Our starting design is an 88-residue helical minibinder against a bacterial acylphosphatase. Its second helix lies across a helical face of the enzyme and reaches the neighbouring loops, with support from the first and third helices.

The target sequence: MSEIRKRIVFYGRVQGVGFRYTAKYLAQSLQLTGWVKNEWDGTVTMEIQGREPMINKLLVGLNQGHFITIEGMDTEEIPLEKESSFTVR

The starting binder: MTKEEVYEKLLEYGKELDEVKENEELSEEEKQEFIDIIYAVANVLLDMLPELKELAEKAKEISEEYPKDFNPEEIIKKFKELVEELKQ

Folding the sequences together gives this model.
């Protein structure tokens, strides 16, 4: 009940603008696990696991980056995984 | 997360900002990007604690201003002033 896992695809000005490292710093501070990866098509894919209010705070933090512009997100809830860290792929 | 844990994290980030400022291998765009990352993270951490709401608002105001007049020394100085206010 307390933890969920989401796969999110981010569209917009999301590569080359500190997105993955902003996500890493936020996830580590908010005790979230998962990973984030740049895709060949210019999007960013993230899997993020933890308490939903903390995931929402991470998303708010990503929107505060001045060089980041999120124009859209595709979100899907996926099964939990056993993870101890958040990594940049 | 306690106020003390937030303080320790922000102190650590301040040291990282000094290192980035002094790193001659980084472009000005890369320095701007890192400073932006640290302010975004700091704002989220400060906003987690109701007693730090005013500091969170100050951090947001500073970060909203700096793309218009980027001065790494001044922006980092303001970050460290926020950290000192947190200690009180």
């Amino acid at each position: 009940m307390s933890e969920i896992r989401k796969r999110i695809v981010f569209y917009g000005r999301v590569q080359g603008v500190g997105f993955r490292y902003t996500a890493k710093y936020l996830a580590q501070s908010l005790q979230l696990t998962g990973w984030v990866k740049n895709e060949w098509d210019g999007t960013v894919t993230m899997e993020i696991q933890g308490r939903e209010p903390m995931i929402n705070k991470l998303l708010v933090g990503l929107n505060q980056g001045h060089f980041i512009t999120i124009e859209g997100m595709d979100t899907e809830e996926i099964p939990l995984e056993k993870e101890s860290s958040f990594t940049v792929r | 997360m306690t106020k003390e844990e937030v303080y320790e994290k922000l102190l650590e980030y301040g040291k990282e900002l000094d290192e980035v400022k002094e790193n001659e291998e980084l472009s000005e765009e890369e320095k701007q990007e890192f400073i932006d990352i640290i302010y975004a993270v700091a704002n989220v951490l400060l906003d987690m604690l109701p007693e730090l709401k005013e500091l969170a608002e100050k951090a947001k105001e500073i970060s909203e201003e700096y793309p218009k007049d980027f001065n790494p020394e001044e922006i980092i100085k303001k970050f460290k002033e926020l950290v000192e206010e947190l200690k009180q």

None of these binders has been made or tested, so every structure and binding effect we discuss is a prediction.

In the middle of the site, the target's Tyr25 is surrounded by binder Tyr13, Glu16, Phe34, Ile37, Ile38 and Val41. To one side, binder Glu33 and Asp36 meet the target loops carrying Val17, Gly18, His66 and Phe67. Each mutant is built from, and compared with, the best design so far, which we call the incumbent.

We begin with E33K/D36E, and computed binding goes down sharply. Binder Glu33 hydrogen-bonds to the backbone of target Gly18, and binder Asp36 to target His66. With one charge reversed and the other side chain lengthened, the mutant has no reliable placement, and we cannot apportion the blame.

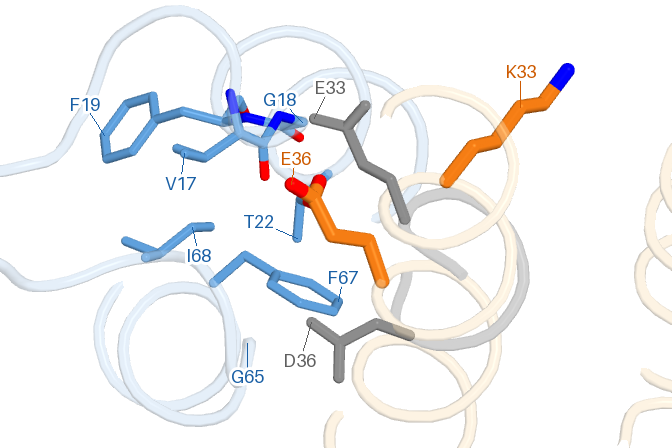
E33K/D36E overlaid on the incumbent's pose, with old side chains gray, new ones orange and target residues, including Gly18 and Phe67, blue. Each close-up shows one of several predicted models, with close polar atoms joined by dashes; a bond that most other predictions lack is treated as absent in the text.

V41A/D47N scores far below the incumbent. Binder Val41 rests against target Tyr25 and Leu26, while binder Asp47 has no lasting contact. Lost hydrophobic packing is plausible, but the mutant's pose is uncertain and either substitution could be responsible.

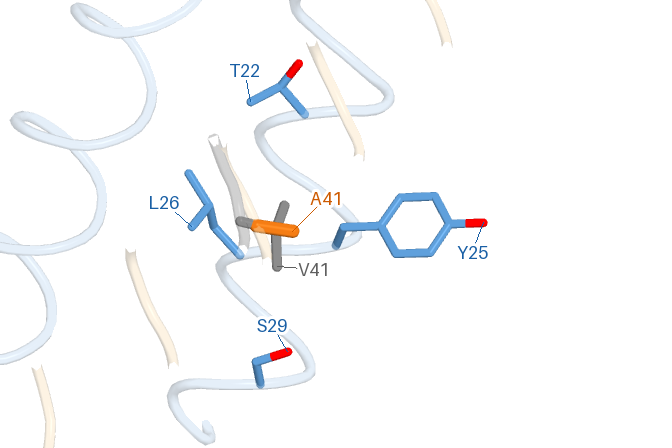
V41A overlaid on the incumbent's pose, near target Tyr25 and Leu26.

Next, D36T is expected to be a weaker binder. The aspartate hydrogen-bonds to both the backbone and side chain of target His66. Threonine, neutral and branched, probably cannot reproduce that arrangement, although we have no dependable pose to check.

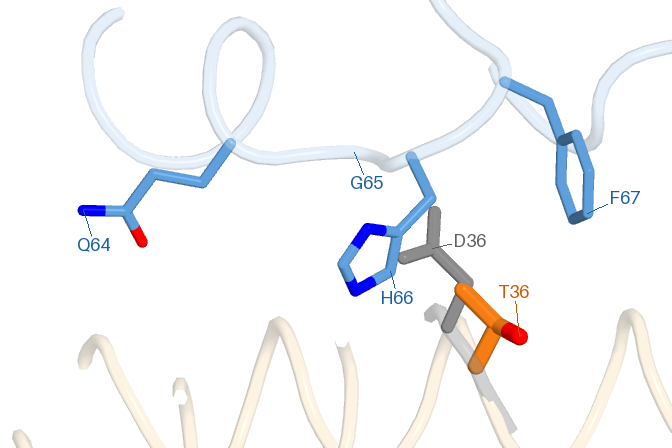
D36T beside target His66 and Phe67.

With Q32M/I37S, computed binding goes up, and both substitutions are carried forward. Binder Met32 lies against target Phe67, which the glutamine only grazes. Binder Ser37 trades the isoleucine's broad nonpolar contact for hydrogen bonds to target Thr22 and the Gly18 backbone. Either change could supply the gain.

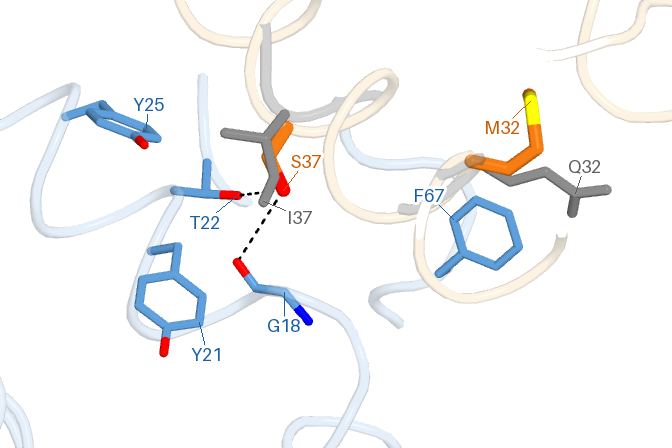
Q32M/I37S with target Gly18, Thr22 and Phe67.

E33L scores above that incumbent and replaces it. Glutamate and leucine both touch target Val17 and Phe67 here, so the partners stay the same. Both partners are hydrophobic, and leucine likely covers them without the cost of partly burying a charge.

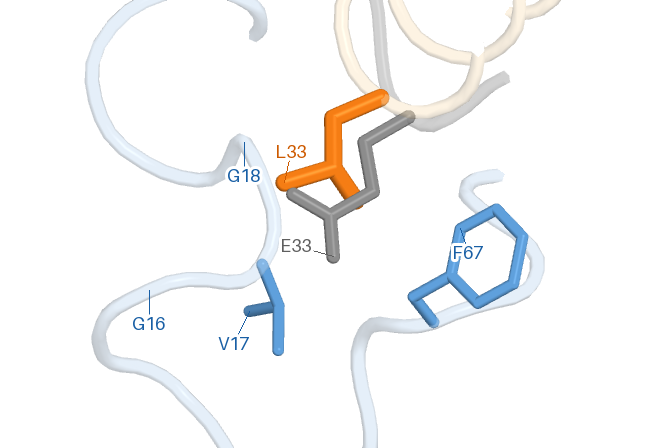
E33L near target Val17 and Phe67.

Now V41N, which is expected to be a much weaker binder. The valine's contacts with target Tyr25 and Leu26 give way to an unresolved pose. An amide needs hydrogen-bond partners to replace the water it sheds, and this largely nonpolar spot may not provide them.

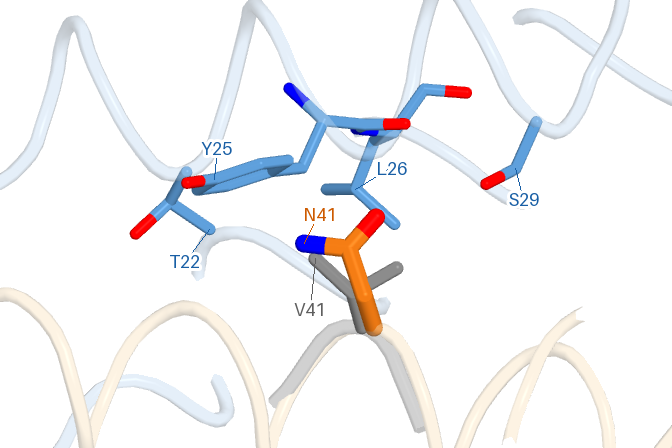
V41N facing target Tyr25 and Leu26.

M32Q/L33M brings computed binding down. Both new side chains still reach target Phe67, and binder Met33 also keeps target Val17. Farther along, however, binder Ser37 loses its hydrogen bond to target Gly18 and its packing against Thr22, suggesting that the helix sits a little differently.

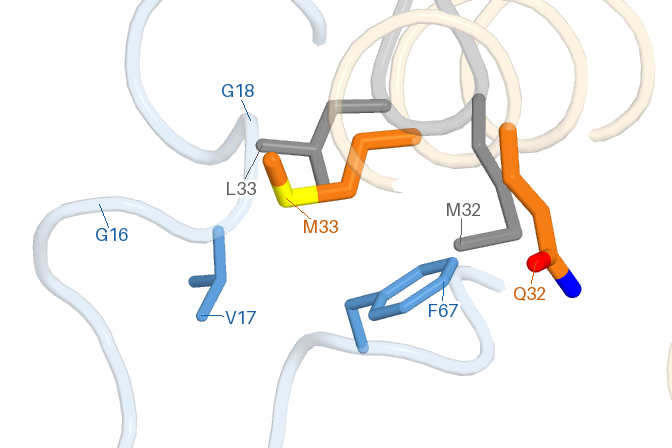
M32Q/L33M alongside target Val17 and Phe67.

D36S scores below the incumbent. Serine keeps the hydrogen bond to the backbone of target His66, but loses the one to its ring, along with packing against target Gly65 and His66. A small hydroxyl apparently does only part of the carboxylate's job.

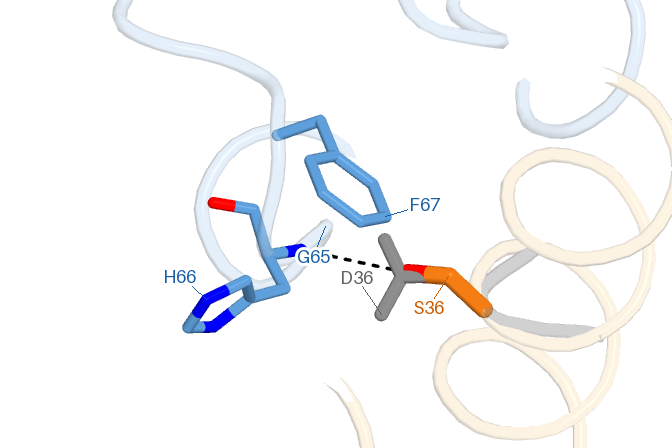
D36S at target Gly65, His66 and Phe67.

For I38R, computed binding goes down steeply. Arginine touches target Tyr25, as isoleucine does, and even adds a hydrogen bond to it. But binder Glu16 loses its hold on that tyrosine, and binder Ser37 its bond to target Gly18. The long, charged side chain seems to win one interaction by disturbing others.

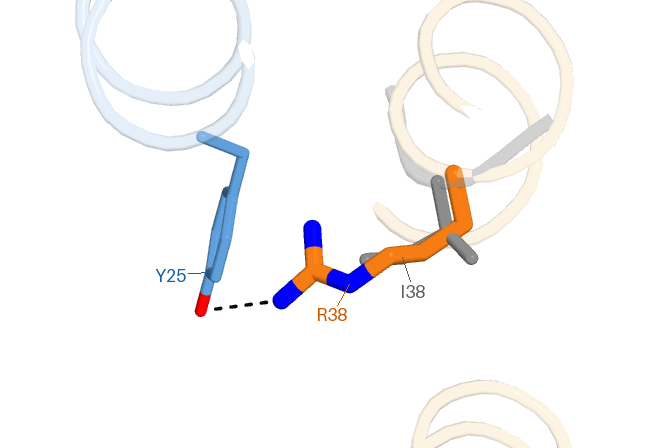
I38R next to target Tyr25.

F34I is expected to be a stronger binder and becomes the incumbent. Where phenylalanine meets only target Tyr25, isoleucine also meets Tyr21. Binder Leu33 now reaches target Gly18 and Tyr21, and binder Tyr13 bonds to the target's Tyr25 backbone, though binder Met48 leaves target Leu30. The smaller side chain may let this end of the helix settle more snugly.

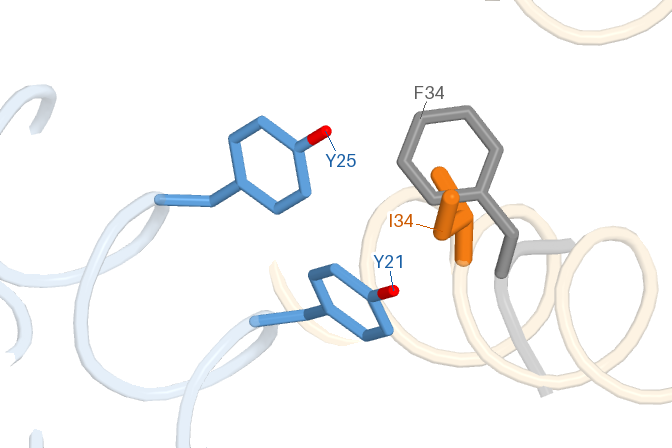
F34I with target Tyr21 and Tyr25.

L33F/L45R scores far below the incumbent. Binder Leu33 fits among target Val17, Gly18, Tyr21 and Phe67, and binder Leu45 leans on target Ser29. A bulky ring could crowd the first spot, or a charge could upset the second, but without a trustworthy pose we cannot say which.

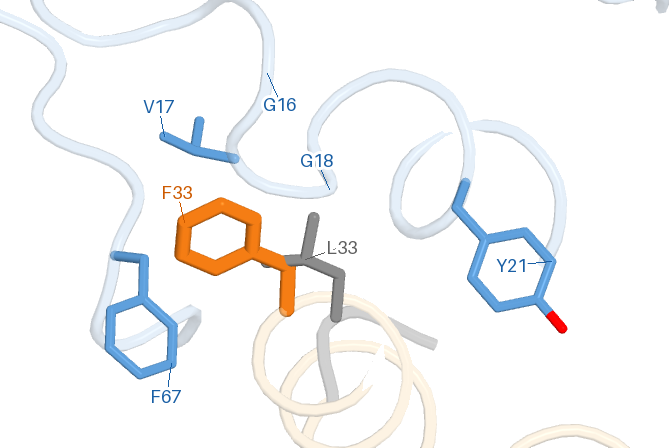
L33F among target Val17, Tyr21 and Phe67.

Moving to the first helix, E8K/K9L sends computed binding up, and we keep both substitutions. Binder position 8 has no persistent target contact either way, and position 9 only brushes target Ser29, losing a faint touch on Gln28. The contacts do not explain this gain.

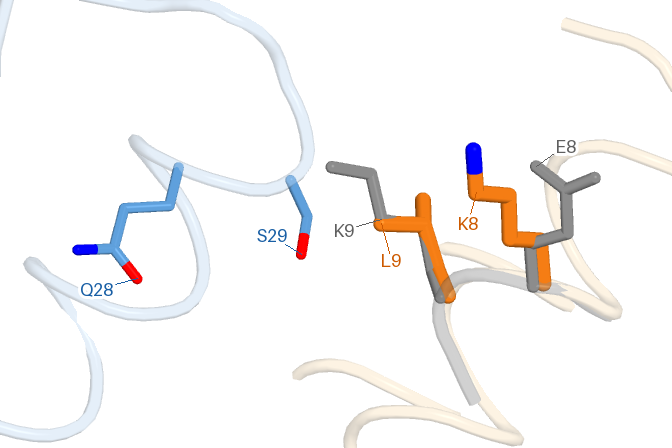
E8K/K9L shown with target Gln28 and Ser29.

The mutant D36S/I38V is expected to be a far weaker binder. Serine again gives up the bond to the target's His66 side chain, while binder Val38 still touches target Tyr25. The drop exceeds that of D36S alone, hinting that shortening the isoleucine also costs something, although the incumbent has changed in between.

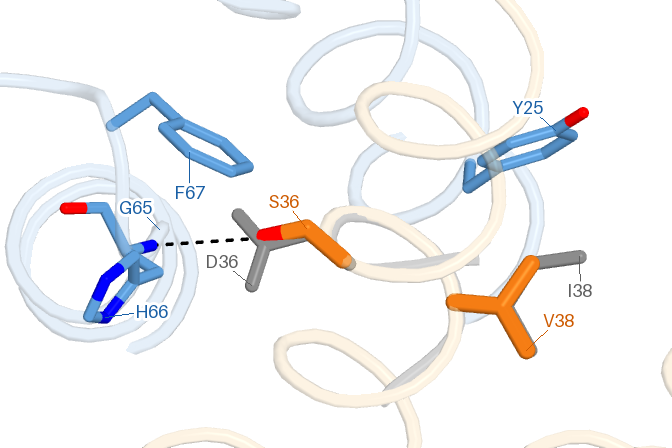
D36S/I38V with target Tyr25, His66 and Phe67.

With I34Y/V41G, computed binding is essentially unchanged, so the incumbent stays. Both positions stop packing against target Tyr25, and position 41 also leaves target Leu26. In exchange, binder Tyr34 hydrogen-bonds to target Tyr21, the glycine backbone bonds to target Ser29, and binder Val44 reaches target Leu30. Gains and losses appear to cancel, so the valine is dispensable in at least this setting.

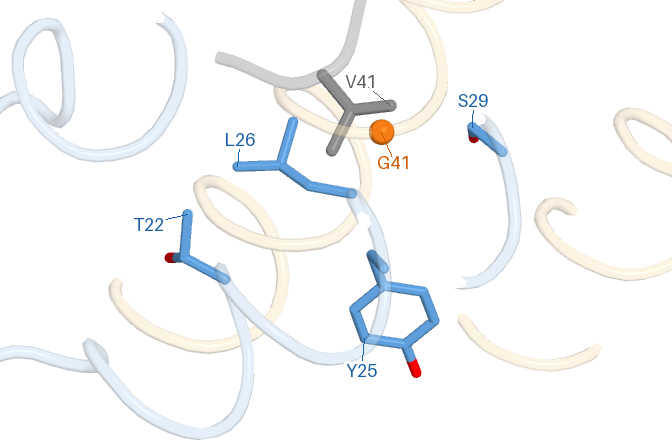
V41G near target Tyr25, Leu26 and Ser29.

I34F/S37I, which restores two starting residues, scores below the incumbent. Binder Ile37 still packs into its site but cannot form serine's hydrogen bonds to target Gly18 and Thr22. Binder positions 33 and 34 both lose target Tyr21, and binder Tyr13 loses its hydrogen bonds. This agrees with the earlier gains, without isolating the serine's share.

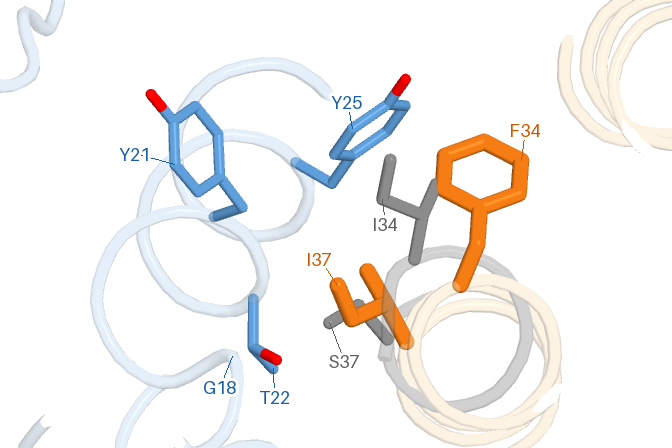
I34F/S37I facing target Gly18, Tyr21, Thr22 and Tyr25.

Under D36H/S63N, computed binding goes down. The new histidine touches target His66 but makes none of the aspartate's hydrogen bonds, while binder position 63 stays at the fringe before and after. The lost bonds are the likelier cause, given the single substitutions at position 36.

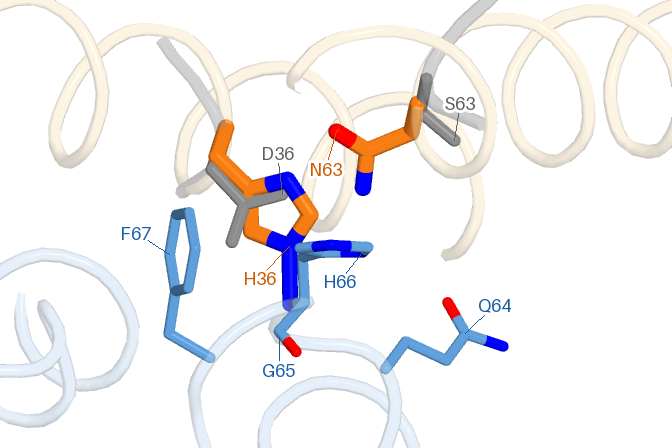
D36H/S63N beside target Gln64, His66 and Phe67.

L33Q/S63Y is expected to be a weaker binder. Binder Gln33 bonds to the backbone of target Gly16, and binder Tyr63 turns a glancing contact into hydrogen bonds with target Gln64 and His66. Yet the leucine's packing against target Tyr21 and Phe67 is gone, and the added polar contacts may not repay that loss.

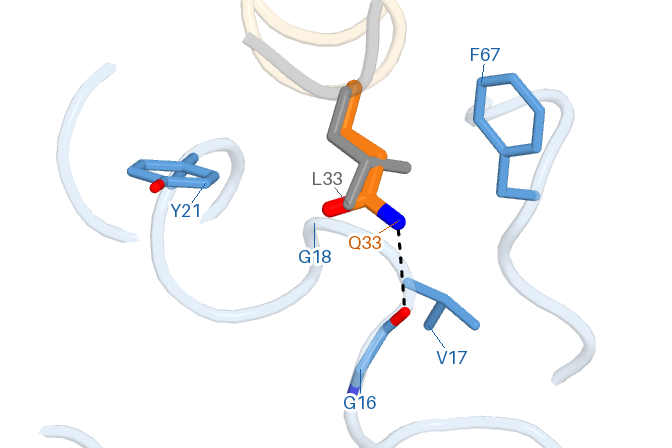
L33Q near target Gly16, Val17, Tyr21 and Phe67.

The best design overall is therefore E8K/K9L/Q32M/E33L/F34I/I37S. It is expected to be a much stronger binder than the start, and its interface is predicted with confidence.

Its sequence: MTKEEVYKLLLEYGKELDEVKENEELSEEEKMLIIDSIYAVANVLLDMLPELKELAEKAKEISEEYPKDFNPEEIIKKFKELVEELKQ

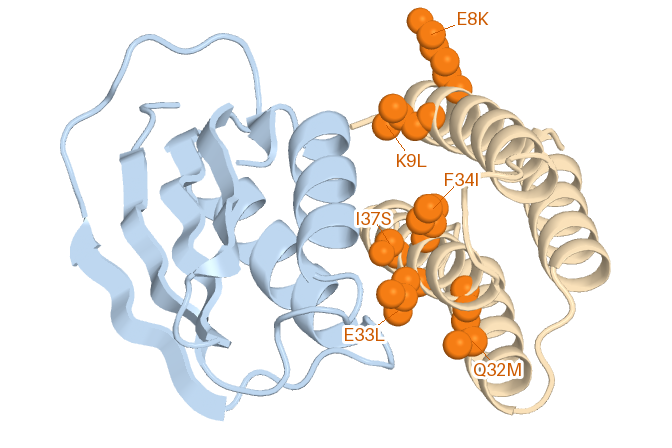
The final complex, with the target pale blue, the binder pale orange and side chains that differ from the start as orange spheres.

So what does this target want? At its loops, the predictions favor aspartate at binder position 36, holding both the backbone and ring of target His66; every mutant that replaces it scores lower. Nearby they favor hydrophobic cover for target Val17 and Phe67, with leucine at binder position 33. Methionine at 32 and a small hydrogen-bonding serine at 37 are favored as a pair.

Around target Tyr21 and Tyr25, the predictions favor medium-sized aliphatic side chains, the binder's Ile34, Ile38 and Val41, edged by hydrogen bonds from its Tyr13 and Glu16. Binder Lys8 and Leu9 help together, for reasons we cannot see at the interface.

The clearest things to avoid are arginine at binder position 38, asparagine at 41 and a charge at 33. On this surface, an extra hydrogen bond is no promise of better predicted binding when it comes at the expense of existing packing.